Minibinder design against an AraC family transcriptional regulator

The target is an AraC family transcriptional regulator from Alphaproteobacteria, and the sequence used here may be a single domain of it. The site combines an exposed strand edge, a neighbouring helix with a hydrophobic face, and the loops around them.

Target sequence: MDRMRSIDRSPRVLIVEDELLVAWHLESLIREQSLEVCGLVPDGDGAVEQAADLDVDLVLMDVRLAGRMDGIEAARRIREQRDTPIIFITAHGDQETRAHISQMVPGAPVLAKPISAHRLRDAIASVLR

Starting binder, 94 residues: MVTKEEILKQVKEAYEKAGEELSELQYNFLKKMVDFAFERVGDDGITLKVDEKVIKKYKKKGYSLAVVLKAYDKNGNLVGVFSFLLDKEFIENQ

The predicted pose of the binder on its target:
């Protein structure tokens, strides 16, 4: 696994979330980790496009999004292009949803809302190491 | 270099051309969205631009405010995207 280097550049995070206050809360938590938020997008099409266009090191992906493409499908498409680390955020972490994520996007951590700083920090460490 | 006031004016004008004046509440959220973006890209040589085409798209879908700001470095490379949507339910609950 290639590890992020902190020499000249903070890791760049794309947040994919259609609810404004949740997106801003996630951004605040990311900044507390000394990471940079390079993008906020509300839908799966935007997530796929910006993960390719922005130099993204980590994606925070809500499972449910505005538009037709959900976060699981968006994450699958992102992984087809690059092995970008993805952490899922979901209001519902039921067994069926987790199984679907595990099948479509293996190895991606899944965090339940509401998001604690501690759990987000641990998940980030697990995927950026 | 584009200022916060120029960005705010561009968004207001795009809504007016689409037949809507922003309410005070919508405008206050617009200011917060613009402040958010400028705080993240206030470094040297970064220029924010409004993507006006998405406003018409999201108005048709019933969102009360839609703003997309793209950030470009001094060489013209896209280095950030900030997309914000407010739906009617969010505004009504404020």
């Amino acid at each position: 696994m290639d590890r992020m280097r902190s020499i000249d550049r903070s890791p760049r995070v794309l947040i994919v979330e259609d609810e404004l206050l949740v997106a801003w809360h996630l951004e605040s938590l990311i900044r507390e980790q000394s990471l940079e938020v390079c993008g906020l997008v509300p839908d799966g099409d935007g997530a796929v496009e910006q993960a390719a266009d922005l130099d993204v090191d980590l994606v925070l992906m809500d499972v449910r999004l505005a538009g037709r493409m959900d976060g699981i499908e968006a994450a699958r498409r992102i992984r087809e292009q690059r092995d970008t680390p993805i952490i899922f955020i979901t209001a519902h972490g039921d067994q069926e949803t987790r199984a679907h994520i595990s099948q479509m996007v293996p190895g991606a951590p899944v965090l339940a809302k509401p998001i604690s700083a501690h759990r987000l920090r641990d998940a980030i460490a697990s995927v950026l190491r | 270099m584009v200022t916060k006031e120029e960005i705010l004016k561009q968004v207001k004008e795009a809504y007016e051309k689409a037949g809507e004046e922003l309410s005070e509440l919508q405008y206050n959220f617009l200011k917060k969205m613009v402040d958010f973006a400028f705080e993240r890209v206030g470094d040297d040589g970064i220029t924010l631009k409004v993507d006006e085409k998405v406003i018409k798209k999201y108005k048709k879908k019933g969102y009360s405010l839609a703003v997309v700001l793209k950030a470009y470095d001094k060489n013209g490379n896209l280095v950030g995207v900030f997309s914000f949507l407010l739906d009617k339910e969010f505004i009504e609950n404020q």

In the starting design, the binder's third strand pairs with the target through backbone hydrogen bonds from Val81 and Ser83 to target Cys38 and Leu40. Side chains from this strand and the binder's second helix cover target Leu20, Trp24 and Leu40.

All structures and binding effects described here are computed predictions, not laboratory measurements. Each candidate is made from, and compared with, the template, meaning the best design so far. Mutations always refer to the binder.

1. With L85S, in the third strand, predicted binding is greatly reduced. Leu85 rests against target Pro42, whereas the serine variant cannot be placed on the target with any confidence. A polar hydroxyl may be poorly tolerated at this nonpolar spot, though there is no reliable complex in which to check that.

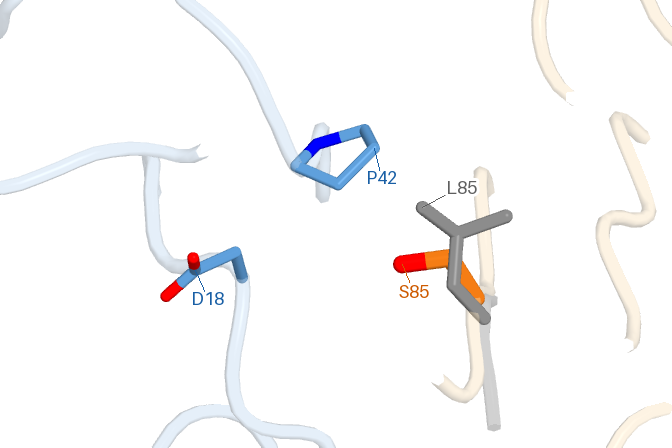
L85S beside target Asp18 and Pro42, with the old side chain in gray, the new one in orange and target residues in blue. Here and below, any dashes link polar atoms that lie close in one sampled model; the text counts only contacts that most of the models share.

2. Y15H, in the first helix, scores above the starting design and becomes the template. Neither tyrosine nor histidine makes a consistent contact with the target, so the interface does not explain the gain.

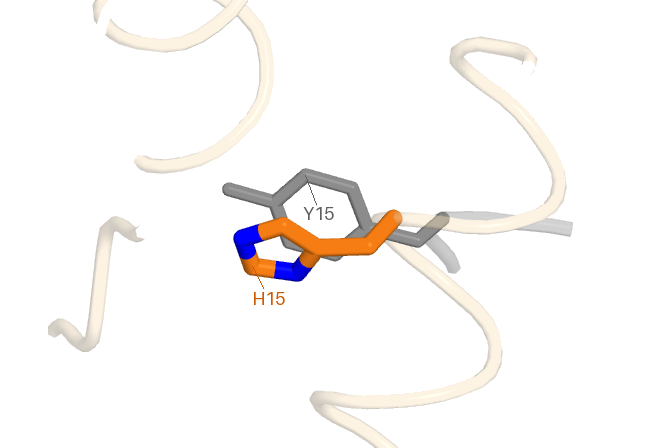
Y15H, with no target residue near enough to draw.

3. The candidate combining F29L, V79Y and F90Y scores below the template. In the third strand, Tyr79 keeps the backbone hydrogen bond to target Arg12 and adds a hydrogen bond to target Glu36. However, position 29 in the second helix loses its packing against target Leu20, and position 90 in the fourth helix loses target Leu21. The lost hydrophobic cover plausibly outweighs the new polar contact, but the mutations cannot be judged separately.

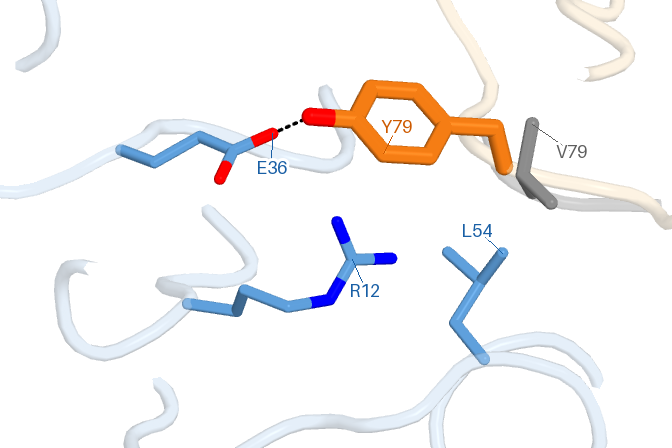
V79Y with target Arg12, Glu36 and Leu54.

4. G80A, in the third strand, improves predicted binding and is carried forward with Y15H. Glycine only grazes target Cys38 and Leu54, while alanine sits against Cys38. The methyl group probably fills a small gap, and it may also steady the strand, since alanine is less flexible than glycine.

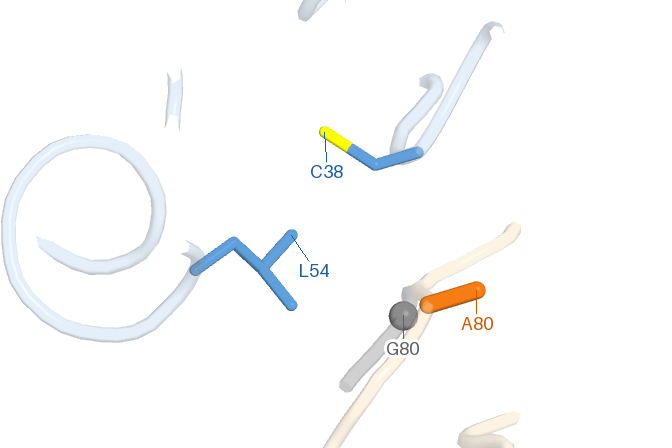
G80A with target Cys38 and Leu54.

5. L85A leaves predicted binding essentially unchanged, and the template keeps leucine. Firm contact with target Pro42 gives way to a light touch on Pro42 and Asp18. Elsewhere, binder Lys61 gains salt bridges to target Asp43 and Asp45, while binder Met33 and Phe82 lose contact with target Trp24 and Leu40, respectively. These shifts may cancel. Tolerance of alanine suggests that serine's problem is polarity more than size, although the two are tested on different templates.

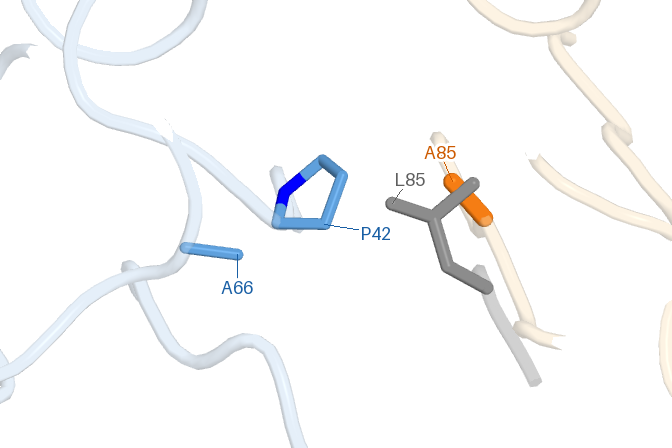
L85A with target Pro42 and Ala66.

6. Together, R40Y, L85M and L86F score far below the template. Binder Arg40, in the second helix, gives up its salt bridge to target Glu27, and the tyrosine lies against target Val37 instead. Met85 and Phe86 still reach target Pro42 and Leu20, but their strand neighbours Phe82, Ser83 and Phe84 lose packing on target Leu40, Pro42 and Trp24, respectively. Either the missing charge pair or the loosened strand could be responsible.

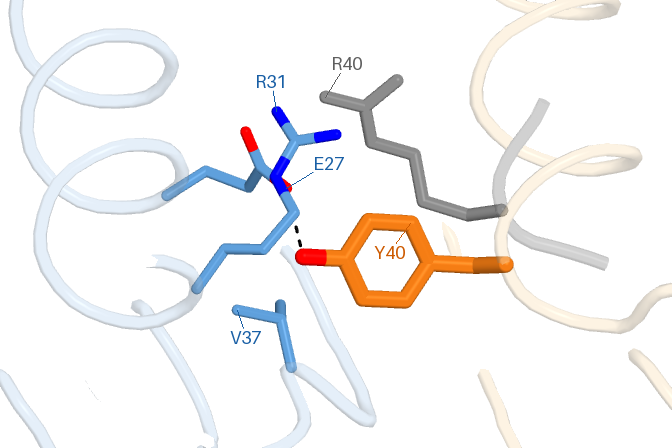
R40Y with target Glu27, Arg31 and Val37.

7. F36V, in the second helix, sharply reduces predicted binding. The phenylalanine ring spans target Trp24, Glu27 and Leu40, but valine reaches only Trp24. Extra packing of binder Arg40 against target Glu27 and Arg31 does not make up for it. The ring seems to matter because it bridges the helix and strand sides of the site.

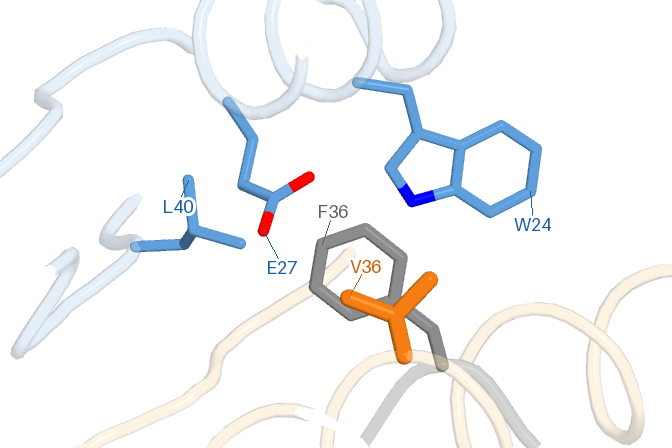
F36V with target Trp24, Glu27 and Leu40.

8. A37V, one residue further along that helix, scores about level with the template and is not kept. Neither side chain has a stable contact with the target. Binder Arg40 gains packing on target Glu27 and binder Phe29 loses target Leu20, with no evident net effect.

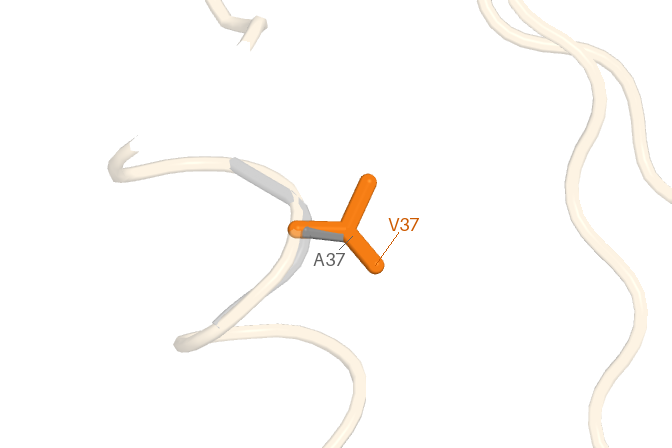
A37V, with no target residue close enough to show.

9. For N77K, in the loop before the third strand, predicted binding is about the same, so Asn77 stays. The asparagine has no regular partner on the target, whereas lysine forms a salt bridge with target Asp55. A charge pair at the rim may earn little because water already solvates both partners well.

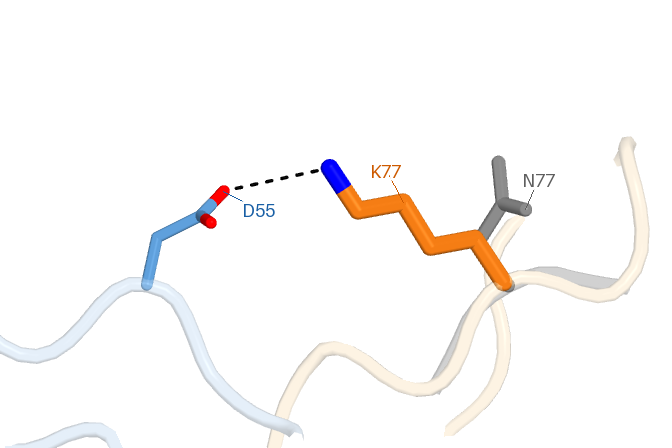
N77K with target Asp55.

10. L86V, in the third strand, makes no real difference to predicted binding, and the template stands. Leucine packs against target Leu20, which the shorter valine only brushes. Binder Ser83 shifts its packing from target Pro42 to Val41, and binder Ala80 eases off target Cys38. The full length of leucine appears dispensable here.

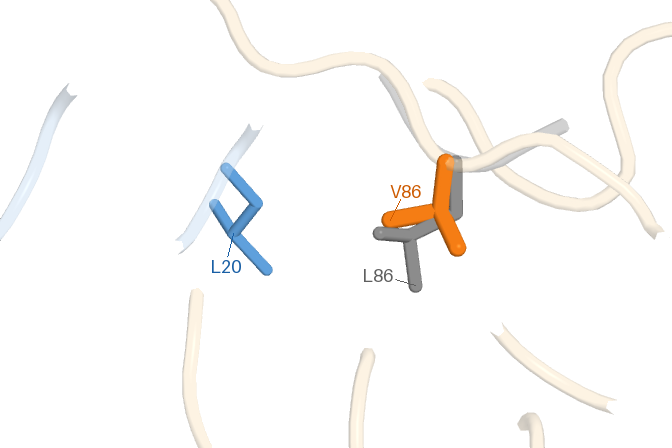
L86V with target Leu20.

11. When K32Y, M33I and R40Y are combined in the second helix, predicted binding is strongly reduced. Tyr32 makes fuller contact with target Trp24 than lysine does, and Ile33 retains methionine's contacts with target Leu20 and Trp24. Tyr40 packs against and hydrogen bonds to target Glu36 and Val37, the latter through its backbone, but the salt bridge to target Glu27 is gone. Candidate 6 shares that loss, which makes R40Y a suspect, although it is never tested alone.

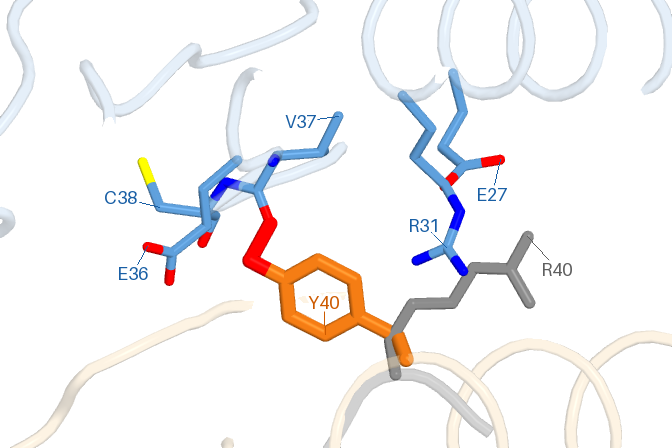
R40Y with target Glu27, Arg31, Glu36, Val37 and Cys38.

12. The loop mutation Y63V scores below the template. Tyrosine lightly touches target Ala66 and Gly67, and valine has no lasting contact with either. So faint a contact hardly explains the drop, and the ring may also support the binder's own loop.

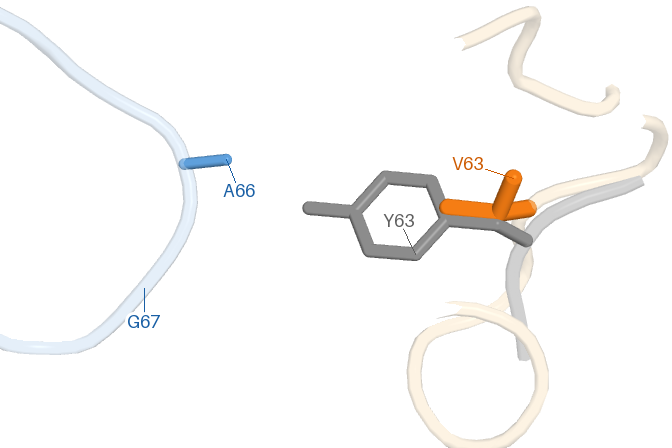
Y63V with target Ala66 and Gly67.

13. A candidate carrying F36W, F82L and L86F falls far below the template. Trp36 meets the same target residues as phenylalanine, and Phe86 still lies on target Leu20. Leu82, however, keeps only a marginal contact with target Leu40, and binder Phe29 comes away from target Leu20. Redistributing bulk may spoil the fit of the hydrophobic cluster, but no single mutation can be blamed.

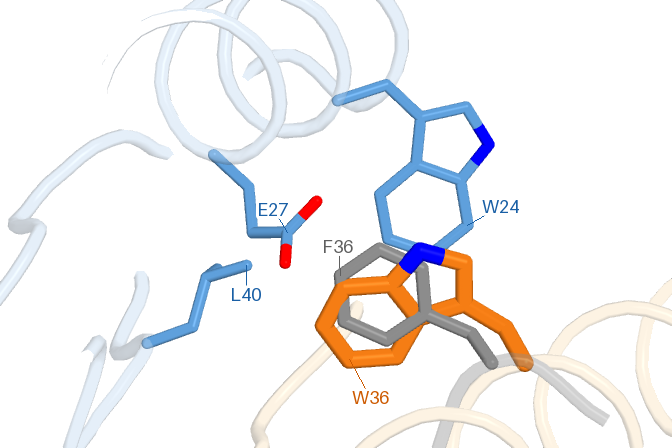
F36W with target Trp24, Glu27 and Leu40.

14. A80I, F82Y and F84Y, all in the third strand, greatly reduce predicted binding. Each position keeps its target partners: Cys38 for residue 80, Leu40 for residue 82, and Leu20, Trp24 and Leu40 for residue 84. Nearby, binder Met33 loses target Leu20 and binder Ser83 loses target Pro42. Crowding by isoleucine and burial of the tyrosine hydroxyls are both possible causes.

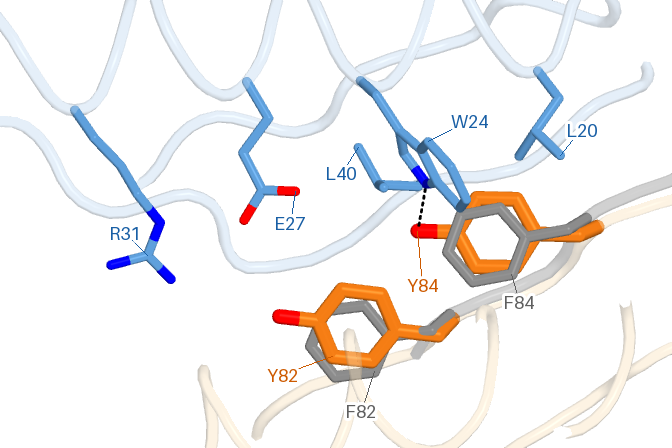
F84Y and F82Y with target Leu20, Trp24, Glu27, Arg31 and Leu40.

15. With F29W, K56E and L86V, predicted binding is improved, and all three enter the template. Phe29 contacts only target Leu20, while the larger tryptophan extends across Leu20, Leu21 and Trp24. Val86 packs against target Leu20 as leucine does, and position 56, in the third helix, has no persistent target contact before or after. L86V alone is neutral in candidate 10, so broader cover by Trp29 is a likely explanation, but a contribution from K56E cannot be excluded.

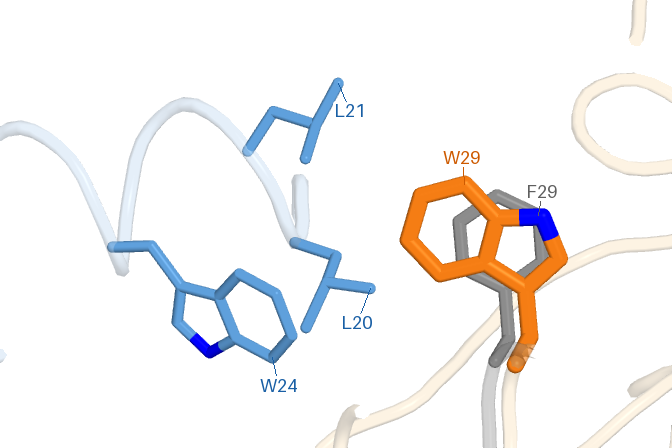
F29W with target Leu20, Leu21 and Trp24.

16. K32Q, Y58F and Y63F together leave predicted binding effectively unchanged and are not adopted. In the third helix, Phe58 replaces tyrosine's hydrogen bond to target Asp43 with packing on Pro42 and Asp43. Gln32 skims target Trp24 just as lysine does, and Phe63 keeps a slight contact with target Ala66. Set beside candidate 12, this suggests that the ring at position 63 matters more than its hydroxyl.

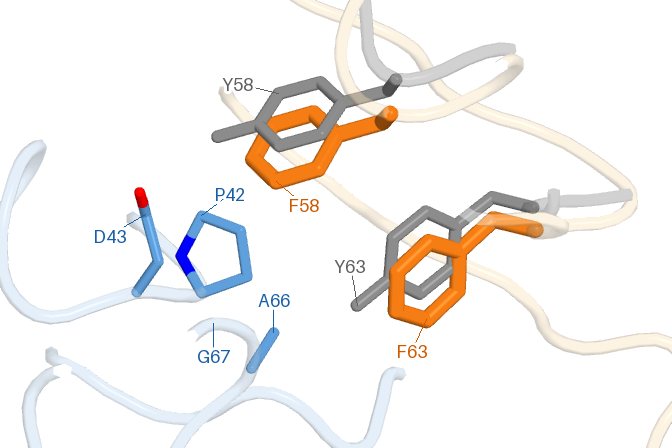
Y58F and Y63F with target Pro42, Asp43, Ala66 and Gly67.

17. On its own, A80I scores far below the template. Alanine here lies in light contact with target Cys38 and Leu54. With isoleucine, the binder adopts a different pose and residue 80 has no consistent target contact. The branched side chain is probably too large for the space beside the paired strands, which could also account for some of the drop in candidate 14.

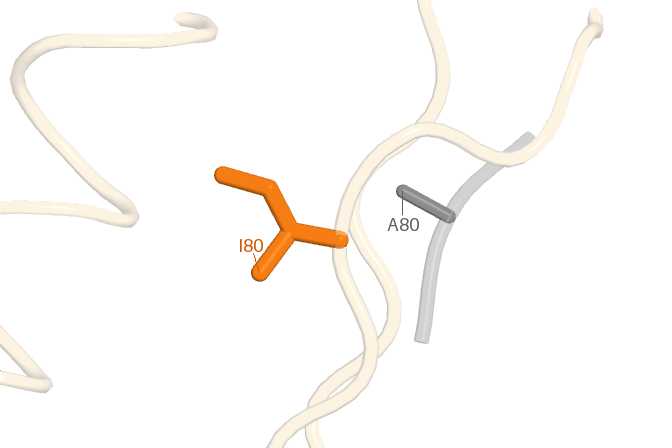
A80I, with the old binder superimposed on the new pose and no target residue near enough to draw.

The best design is candidate 15, which carries Y15H, F29W, K56E, G80A and L86V. It scores far above the starting design, and its interface is predicted with confidence.

Final sequence: MVTKEEILKQVKEAHEKAGEELSELQYNWLKKMVDFAFERVGDDGITLKVDEKVIEKYKKKGYSLAVVLKAYDKNGNLVAVFSFLVDKEFIENQ

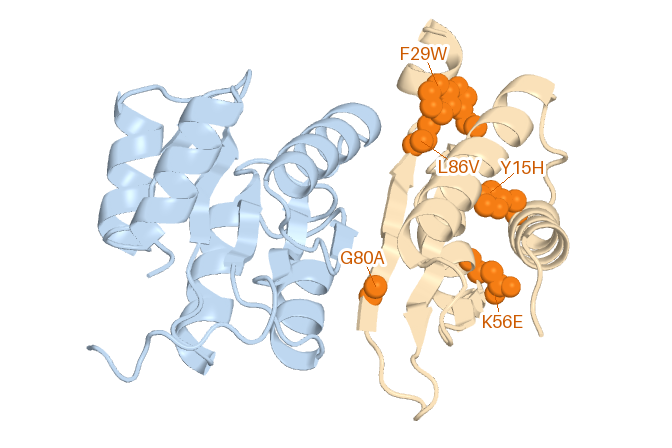
The final complex, with the target in pale blue, the binder in pale orange and side chains that differ from the start as orange spheres.

The predictions favor a binder that pairs a strand with target Cys38 and Leu40, here through Val81 and Ser83, and covers target Leu20, Leu21, Trp24 and Leu40 with hydrophobic side chains. On the binder, that cover comes from a large aromatic at 29 and phenylalanines at 36, 82, 84 and 90, helped by Met33 and by leucine or valine at 86. Also favored are alanine at 80, a nonpolar residue at 85, an aromatic ring at 63 and, less certainly, Arg40 opposite target Glu27.

The changes to avoid, as modelled, are a bulky branched residue at 80, serine at 85, and shortening the side chain at 36 or 63 to valine. Extra polar contacts at the rim bring no evident predicted gain and do not appear to replace a close hydrophobic fit.